# Editing a minibinder against an extensin-like domain

The binder covered a largely helical surface, rich in small and hydrophobic side chains and bordered by loops, on an extensin-like C-terminal domain-containing protein from Gammaproteobacteria.

Target sequence: MADDRAGCLAALDTVPGGELHYTPLADYSPTASCPLSNIVRMQSSGVAFNQSFVASCPMALAWVMYERHALQPAAEEIMGSRVSQVNHVGSFACRNVYGRETGRRSEHATAEALDVVGFVFENSQRVTLINHWDDEGETGEFLRAARDGACNTFGNVLGPDYNAAHADHFHMGMRGFRLCR

Starting binder, 70 residues: MGLTQEEIQEAIKKAKEKGKLDKTVEFVKKNGASKYADKVKNNSFTKEEIKEHLLDIMFIYMFIKRILSQ

The two are predicted to dock like this:
Amino acid sequence: MADDRAGCLAALDTVPGGELHYTPLADYSPTASCPLSNIVRMQSSGVAFNQSFVASCPMALAWVMYERHALQPAAEEIMGSRVSQVNHVGSFACRNVYGRETGRRSEHATAEALDVVGFVFENSQRVTLINHWDDEGETGEFLRAARDGACNTFGNVLGPDYNAAHADHFHMGMRGFRLCR
Amino acid sequence: MGLTQEEIQEAIKKAKEKGKLDKTVEFVKKNGASKYADKVKNNSFTKEEIKEHLLDIMFIYMFIKRILSQ
Repeated sequence: MADDRAGCLAALDTVPGGELHYTPLADYSPTASCPLSNIVRMQSSGVAFNQSFVASCPMALAWVMYERHALQPAAEEIMGSRVSQVNHVGSFACRNVYGRETGRRSEHATAEALDVVGFVFENSQRVTLINHWDDEGETGEFLRAARDGACNTFGNVLGPDYNAAHADHFHMGMRGFRLCR
Repeated sequence: MGLTQEEIQEAIKKAKEKGKLDKTVEFVKKNGASKYADKVKNNSFTKEEIKEHLLDIMFIYMFIKRILSQ
């Protein structure tokens, strides 16, 4: 469904005018062990990104659904302001899970995960997972809603409550582990 | 390509059969998709609507598949 390239791109093209800027990319293998297929470069969506990133088209869809139906509603309701920028530390990286030489290939090796570290709001507030995850006020409430909302469109979401390696980011991945921590 | 009318209709039918239709309608209303609430209740998405609003309807479909798998 979303892994059908033509169908996936058609769904991206239904995003209301002017909000999504992406470039379809040809299949490409930076190394023989990290083939990328059905990929796009995400320049911006309804938010700016601190940098563009390569994503599988299914992950780009999951992000845009998440932003439209979960992230921005939570920002407006809890923080009183829309998100203007998402800060991330990347999608694609050619590695196994936990950087091991053998074992399961990381979702980042196929551009099927995004590691989000923080948010800038239109009212100029800045919220980061490392500093605000444990806040008892609206910033902590927002981050928990942002994690929970991602679990509706991504296959697994790993954040600060999952383990220490995720203390500073949400790993938002497409694989169907169905973890939401 | 993408999501067919048959797929969304079958998903809504199964949600109703499993007693999860009200939860689905509540999710749709709470998650910025309230304009689709009656279409979910009545299982009445058209092919034209799916083509025009494919992202939103796929979002709803993914929620339904998730709750049916629990």

All structures were computer models, and every effect on binding was predicted from them rather than measured. Each variant was built on the best design so far and compared with it, and edits were carried forward only where stated.

## Leu54→Tyr + Leu55→Tyr

In the binder's fifth helix, Leu54 rested on target Ala11, while Leu55 lay against target Val64 and Met65 and made a backbone hydrogen bond to Thr14. The double edit was predicted to be very harmful. No reliable binding arrangement emerged, perhaps because the two large, polar-tipped rings crowded the interface.

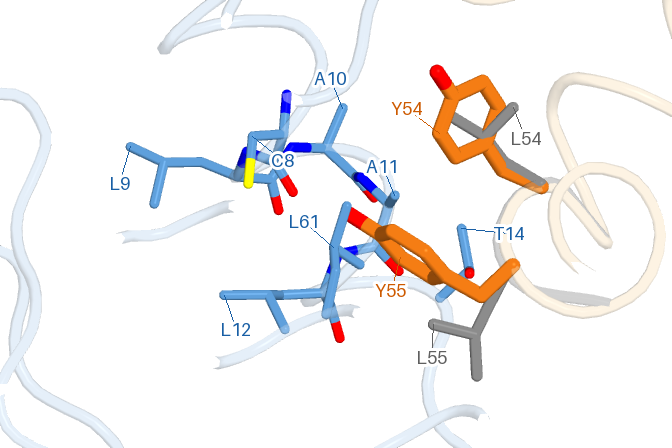
Leu54→Tyr + Leu55→Tyr laid onto the earlier pose near target Ala11, Thr14 and Leu61, with old side chains gray, new ones orange and target residues blue. Throughout, dashed lines are the polar contacts of just the one model drawn; a bond that most other predictions lack is treated as absent in the text.

## Lys51→Ala + Leu54→Trp

Binder Lys51, in the fourth helix, grazed target Thr14, and Leu54 rested on Ala11. The pair was predicted to be harmless but no improvement. Ala51 made no lasting contact, while Trp54 reached target Met1, Ala11 and Leu61. The binder shifted and lost backbone hydrogen bonds to target His69 and Thr14, possibly cancelling the added packing.

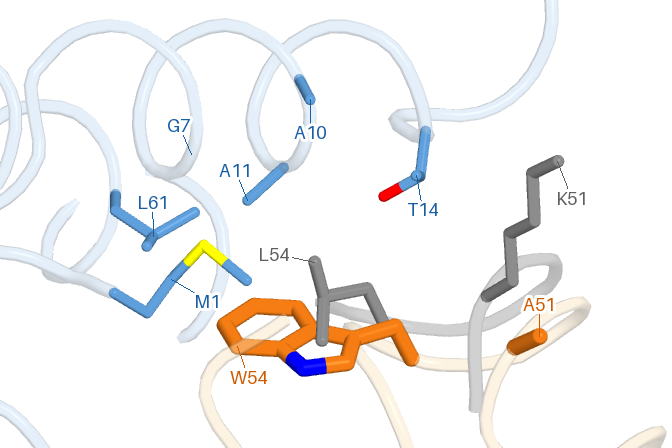
Lys51→Ala + Leu54→Trp near target Met1, Ala11, Thr14 and Leu61.

## Met58→Gln

Binder Met58, in the fifth helix, brushed target Met1, Ala2, Ala11, Leu61 and Met65. The variant came out behind in the prediction. Gln58 settled against target Met65, and binder Gly32 lost its hydrogen bond to His69. In this pose, the polar amide may have suited its greasy neighbor poorly.

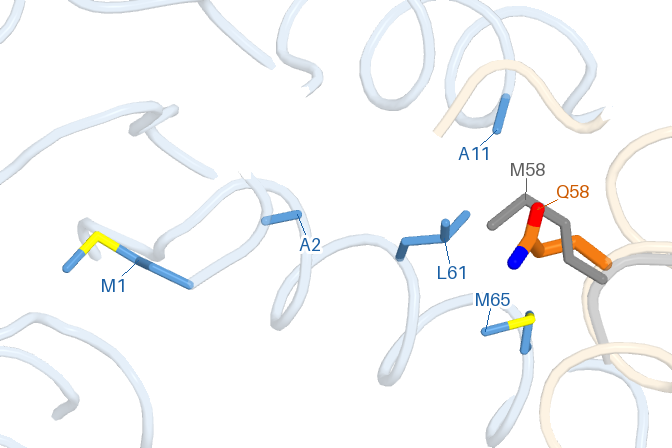
Met58→Gln near target Ala11, Leu61 and Met65.

## Met62→Ile

One helical turn along, binder Met62 lay against target Met65 and Thr153. Isoleucine was predicted to improve binding and was kept. It retained only the Met65 contact, but binder Leu55 gained packing against target Ala11, Leu12 and Leu61, and Lys35 no longer sat near the like-charged target Arg68. The shorter, branched side chain may have let the helix seat better.

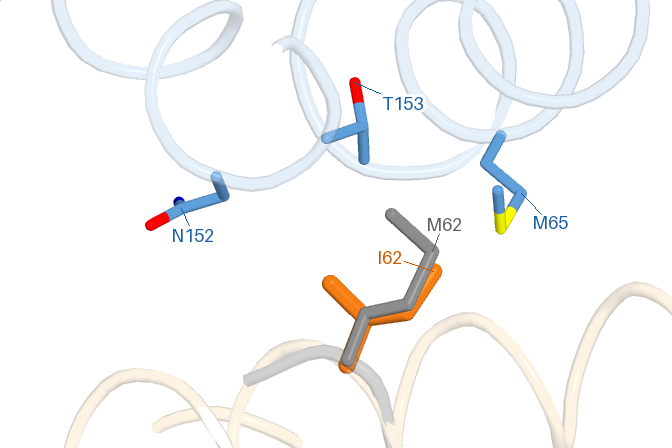
Met62→Ile near target Met65, Asn152 and Thr153.

## Phe59→Met + Arg66→Ile + Gln70→Tyr

Binder Phe59 contacted target Met65, His69 and Thr153. Arg66 hydrogen-bonded to the backbone of target Cys151 and lay against Arg178, while the terminal Gln70 had no regular partner. The variant scored far below the best design so far. The model could not place it confidently, plausibly because an aromatic ring and a hydrogen-bond donor were removed together.

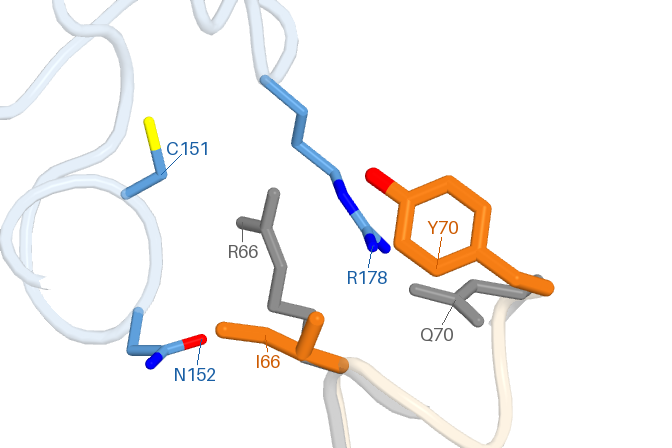
Arg66→Ile and Gln70→Tyr laid onto the earlier pose near target Cys151, Asn152 and Arg178.

## Lys23→Glu + Lys30→Asn

In the binder's second helix, Lys23 made no lasting target contact and Lys30 skimmed target Pro73. These edits were expected to reduce affinity sharply. Neither new residue engaged the target, yet binder Leu55 lost its hold on target Ala11, Leu12 and Thr14. The local contacts did not explain that distant change.

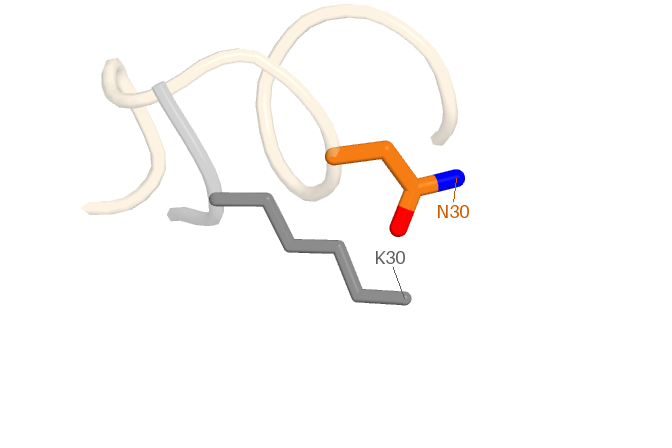
Lys30→Asn, with no target residue close enough to draw.

## Gln9→Lys + Lys23→Glu + Leu54→Gln

Binder Gln9, in the first helix, and Lys23 had no regular target partners, and Leu54 rested on target Ala11. The trio came out ahead in the prediction and was carried forward.

Lys9 and Glu23 stayed off the target, while Gln54 lay against Ala11 and Thr14, a partly polar spot that may suit an amide. The binder shifted: Lys30 and Asn31 met target Asn152, Phe27 left it, and Asn31 traded its hydrogen bond to His69 for one to the Asn152 backbone. No single edit could be credited, but Glu23 was evidently tolerable in this combination.

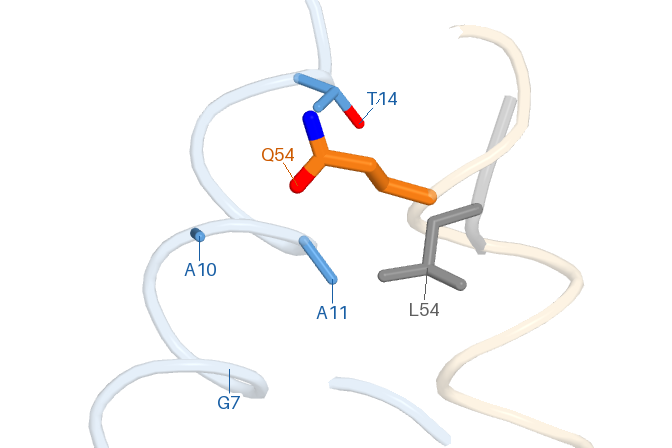
Leu54→Gln near target Gly7, Ala10, Ala11 and Thr14.

## Ala33→Leu + Met58→Gln

Binder Ala33, in the third helix, had no lasting target contact, and Met58 now lay on target Gly7, Cys8, Ala11 and Leu61. The pair was predicted to be helpful, and both edits were kept.

Leu33 added hydrophobic packing on target Met65, Gln58 kept methionine's partners, and Gln54 also reached Ala10. Glutamine 58 had scored below methionine in the earlier pose, so either its new surroundings suited it better or Leu33 outweighed its cost.

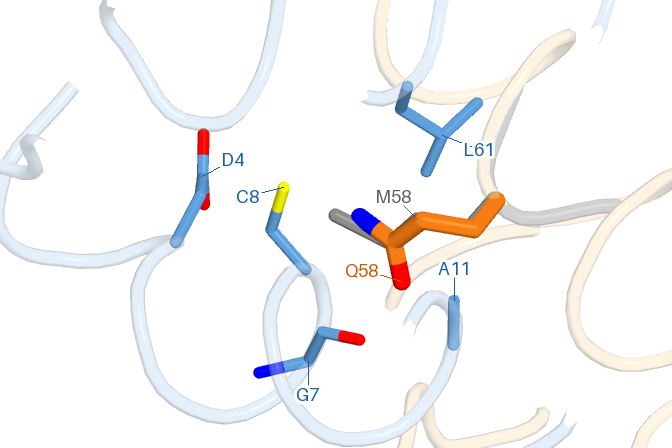
Met58→Gln near target Gly7, Cys8, Ala11 and Leu61.

## Leu55→Phe

Binder Leu55 nestled among target Ala11, Val15, Leu61 and Met65. Phenylalanine was predicted to impair binding severely. No dependable pose was found, as in the variant containing Tyr55, suggesting that this hydrophobic hollow could not accommodate a rigid ring.

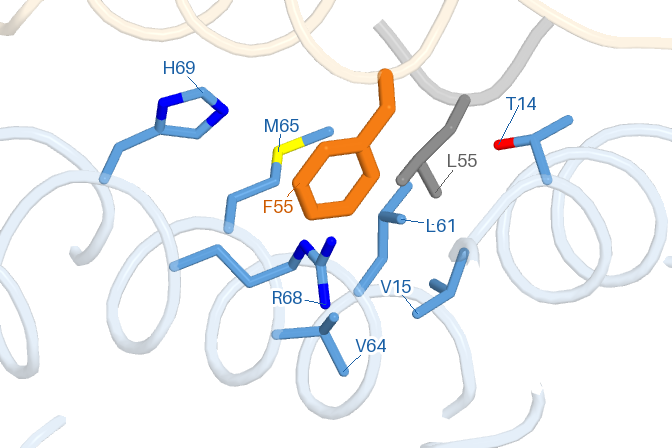
Leu55→Phe near target Val15, Leu61, Val64 and Met65.

## Gly32→Leu

Binder Gly32, in the loop after the second helix, only grazed target His69. The variant came out far behind in the prediction. Leu32 did pack against His69, but binder Phe27 lost target Phe177, Gln54 lost Ala11, and Arg66 lost its hydrogen bond to Phe154. The loop may have needed glycine's small size or backbone freedom.

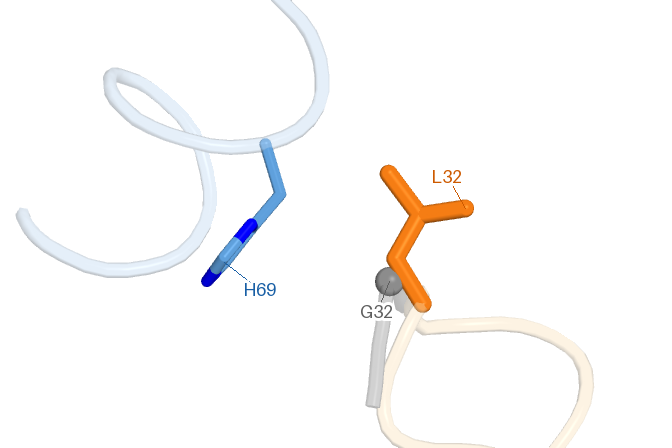
Gly32→Leu beside target His69.

## Gly2→Met + Phe27→Tyr + Arg66→His

Binder Gly2 brushed target Gly7 and Ala10, and Phe27 lay against Phe177. Arg66 hydrogen-bonded to the backbones of target Thr153, Phe154 and Met174 and packed on Met174 and Phe177. Together the edits were predicted to be highly harmful. The binder's placement became uncertain. Histidine lacks arginine's reach and spread of donors, a plausible cause, though the other edits may have contributed.

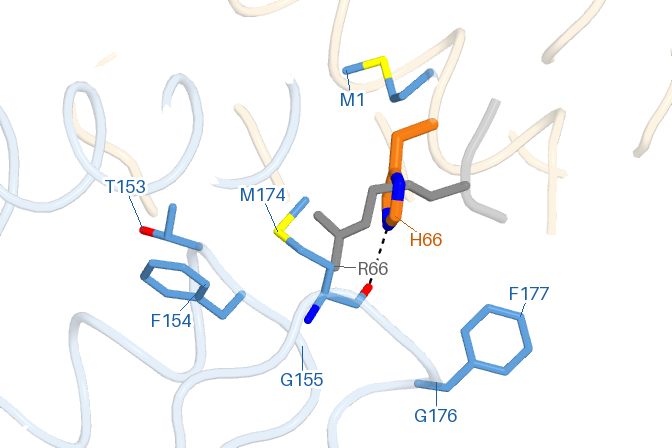
Arg66→His near target Thr153, Phe154, Met174 and Phe177.

## Met1→Phe + Lys65→Arg

The binder's terminal Met1 skimmed target Ala6, Gly7 and Ala10, and Lys65, in the fifth helix, grazed Asp4. A large reduction in affinity was expected. Neither replacement held a target contact, while binder Tyr61 lost its hydrogen bond and packing with target Asp4, and Phe27 lost Phe177. Why such peripheral edits disturbed these contacts was unclear.

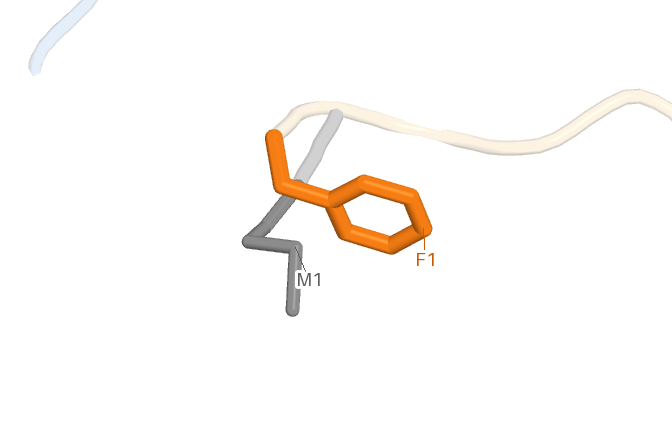
Met1→Phe with the old binder laid onto the new pose and no target residue close enough to draw.

## Lys65→Glu + Arg66→Tyr

Binder Lys65 grazed target Asp4, and Arg66 bonded to the backbone at Thr153, Phe154 and Met174. The variant scored well below the best design so far. Glu65 met target Met1, and Tyr66 packed on Pro58 and Met174 and hydrogen-bonded to Glu112. These gains probably could not replace arginine's backbone bonds and the contact between binder Phe27 and target Phe177, which were lost.

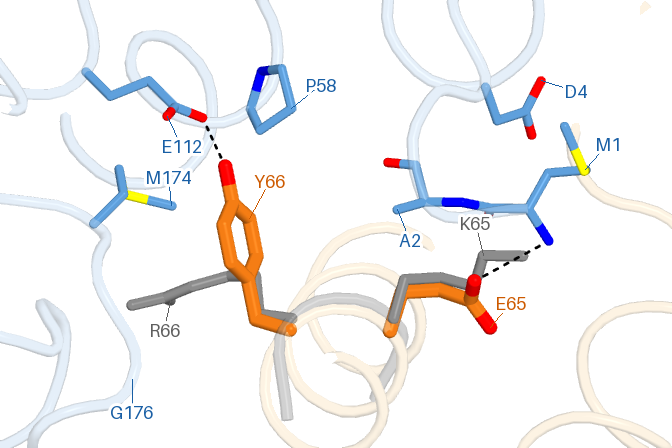
Lys65→Glu + Arg66→Tyr near target Met1, Asp4, Pro58, Glu112 and Met174.

## Gly2→Arg + Asp56→Gly

Binder Gly2 brushed target Gly7 and Ala10, and Asp56 only skimmed Met65. The pair was predicted to impair binding greatly. The new residues made the same faint contacts, but binder Phe27, Asn31 and Gln54 lost packing on target Phe177, Asn152 and Ala10, respectively. Glycine, a poor helix former, may have loosened the fifth helix.

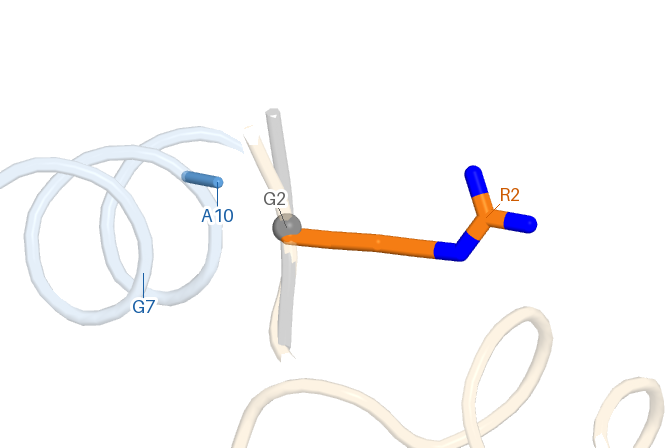
Gly2→Arg near target Gly7 and Ala10.

## Gly2→Lys + Lys30→Glu + Gln58→Phe

Binder Gly2 brushed target Gly7 and Ala10, Lys30 lay against Asn152, and Gln58 covered Gly7, Cys8, Ala11 and Leu61. The prediction put this variant behind. Lys2 remained peripheral, Glu30 formed a salt bridge with target Arg178, and Phe58 extended to Asp4. However, binder Gln54 lost target Ala10 and Ala11, and Tyr61 lost its hydrogen bond to Asp4. The ring may have displaced its neighbors.

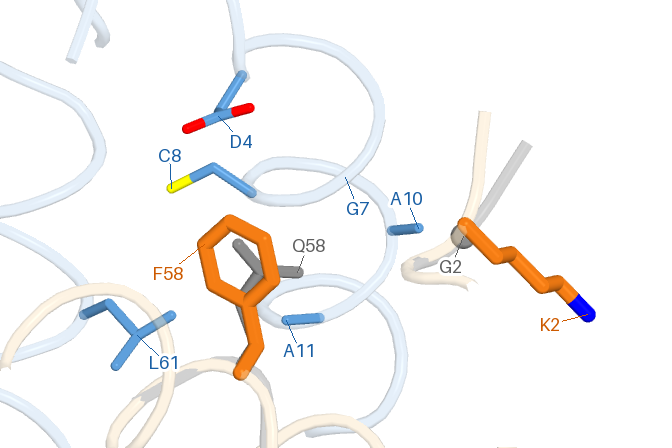
Gly2→Lys and Gln58→Phe near target Asp4, Gly7, Cys8, Ala11 and Leu61.

## Phe59→Leu

Binder Phe59 spanned target Leu61, Ala62, Met65 and Thr153. Leucine was expected to reduce affinity drastically. It yielded no trustworthy pose, suggesting that hydrophobicity alone was insufficient and that the site needed the ring's broad, flat surface.

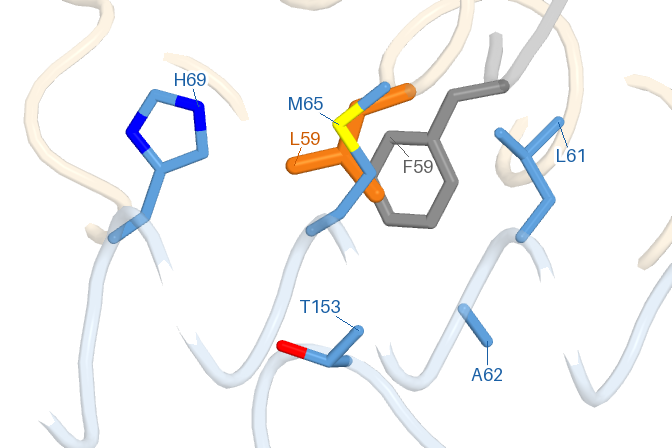
Phe59→Leu near target Leu61, Ala62, Met65 and Thr153.

## Phe27→Ser + Phe59→Ala

Binder Phe27 lay against target Phe177, and Phe59 against Leu61, Ala62, Met65 and Thr153. This variant fell far behind in the prediction. The model found no convincing placement. Stripping both rings presumably removed too much hydrophobic packing, though Phe27's share could not be separated.

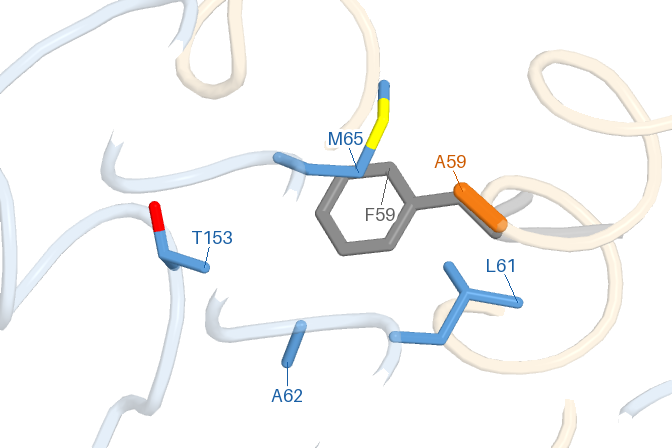
Phe59→Ala laid onto the earlier pose near target Leu61, Ala62, Met65 and Thr153.

## The resulting design

The best design overall carried Gln9→Lys + Lys23→Glu + Ala33→Leu + Leu54→Gln + Met58→Gln + Met62→Ile. It scored far above the starting binder, with a confidently predicted interface.

Final sequence: MGLTQEEIKEAIKKAKEKGKLDETVEFVKKNGLSKYADKVKNNSFTKEEIKEHQLDIQFIYIFIKRILSQ

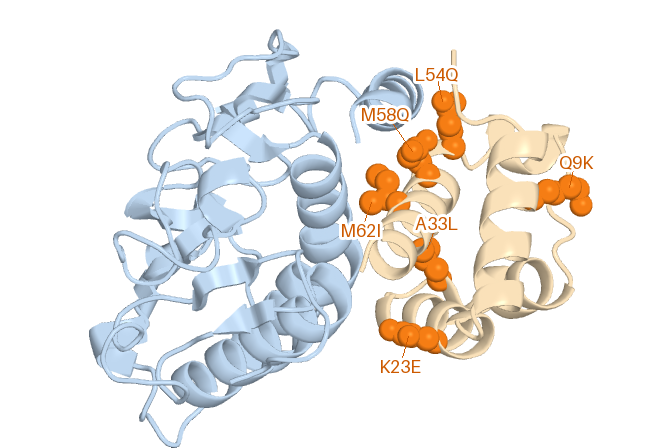
The final complex, with the target pale blue, the binder pale orange and side chains that differ from the start as orange spheres.

## What this target wants

The predictions favored a closely fitted hydrophobic center around target Leu61 and Met65. The binder's fifth helix supplied it with leucine at 55, phenylalanine at 59 and compact isoleucine at 62, with Leu33 alongside. Single edits gave the clearest support for positions 55, 59 and 62.

Along the target helix from Asp4 to Thr14, the favored design placed slender glutamines at 54 and 58, each adopted with other edits, and a hydrogen-bonding Tyr61. On the other flank, Arg66 donated hydrogen bonds to the target backbone, Asn31 bonded to target Asn152 and Thr153, and Phe27 and Phe63 packed against target Phe177.

The predictions argued against rings at binder position 55, smaller side chains at 59 and bulk at Gly32. Less directly, they disfavored replacing Arg66 or putting glycine in the fifth helix. New contacts tended not to pay when established ones were lost elsewhere.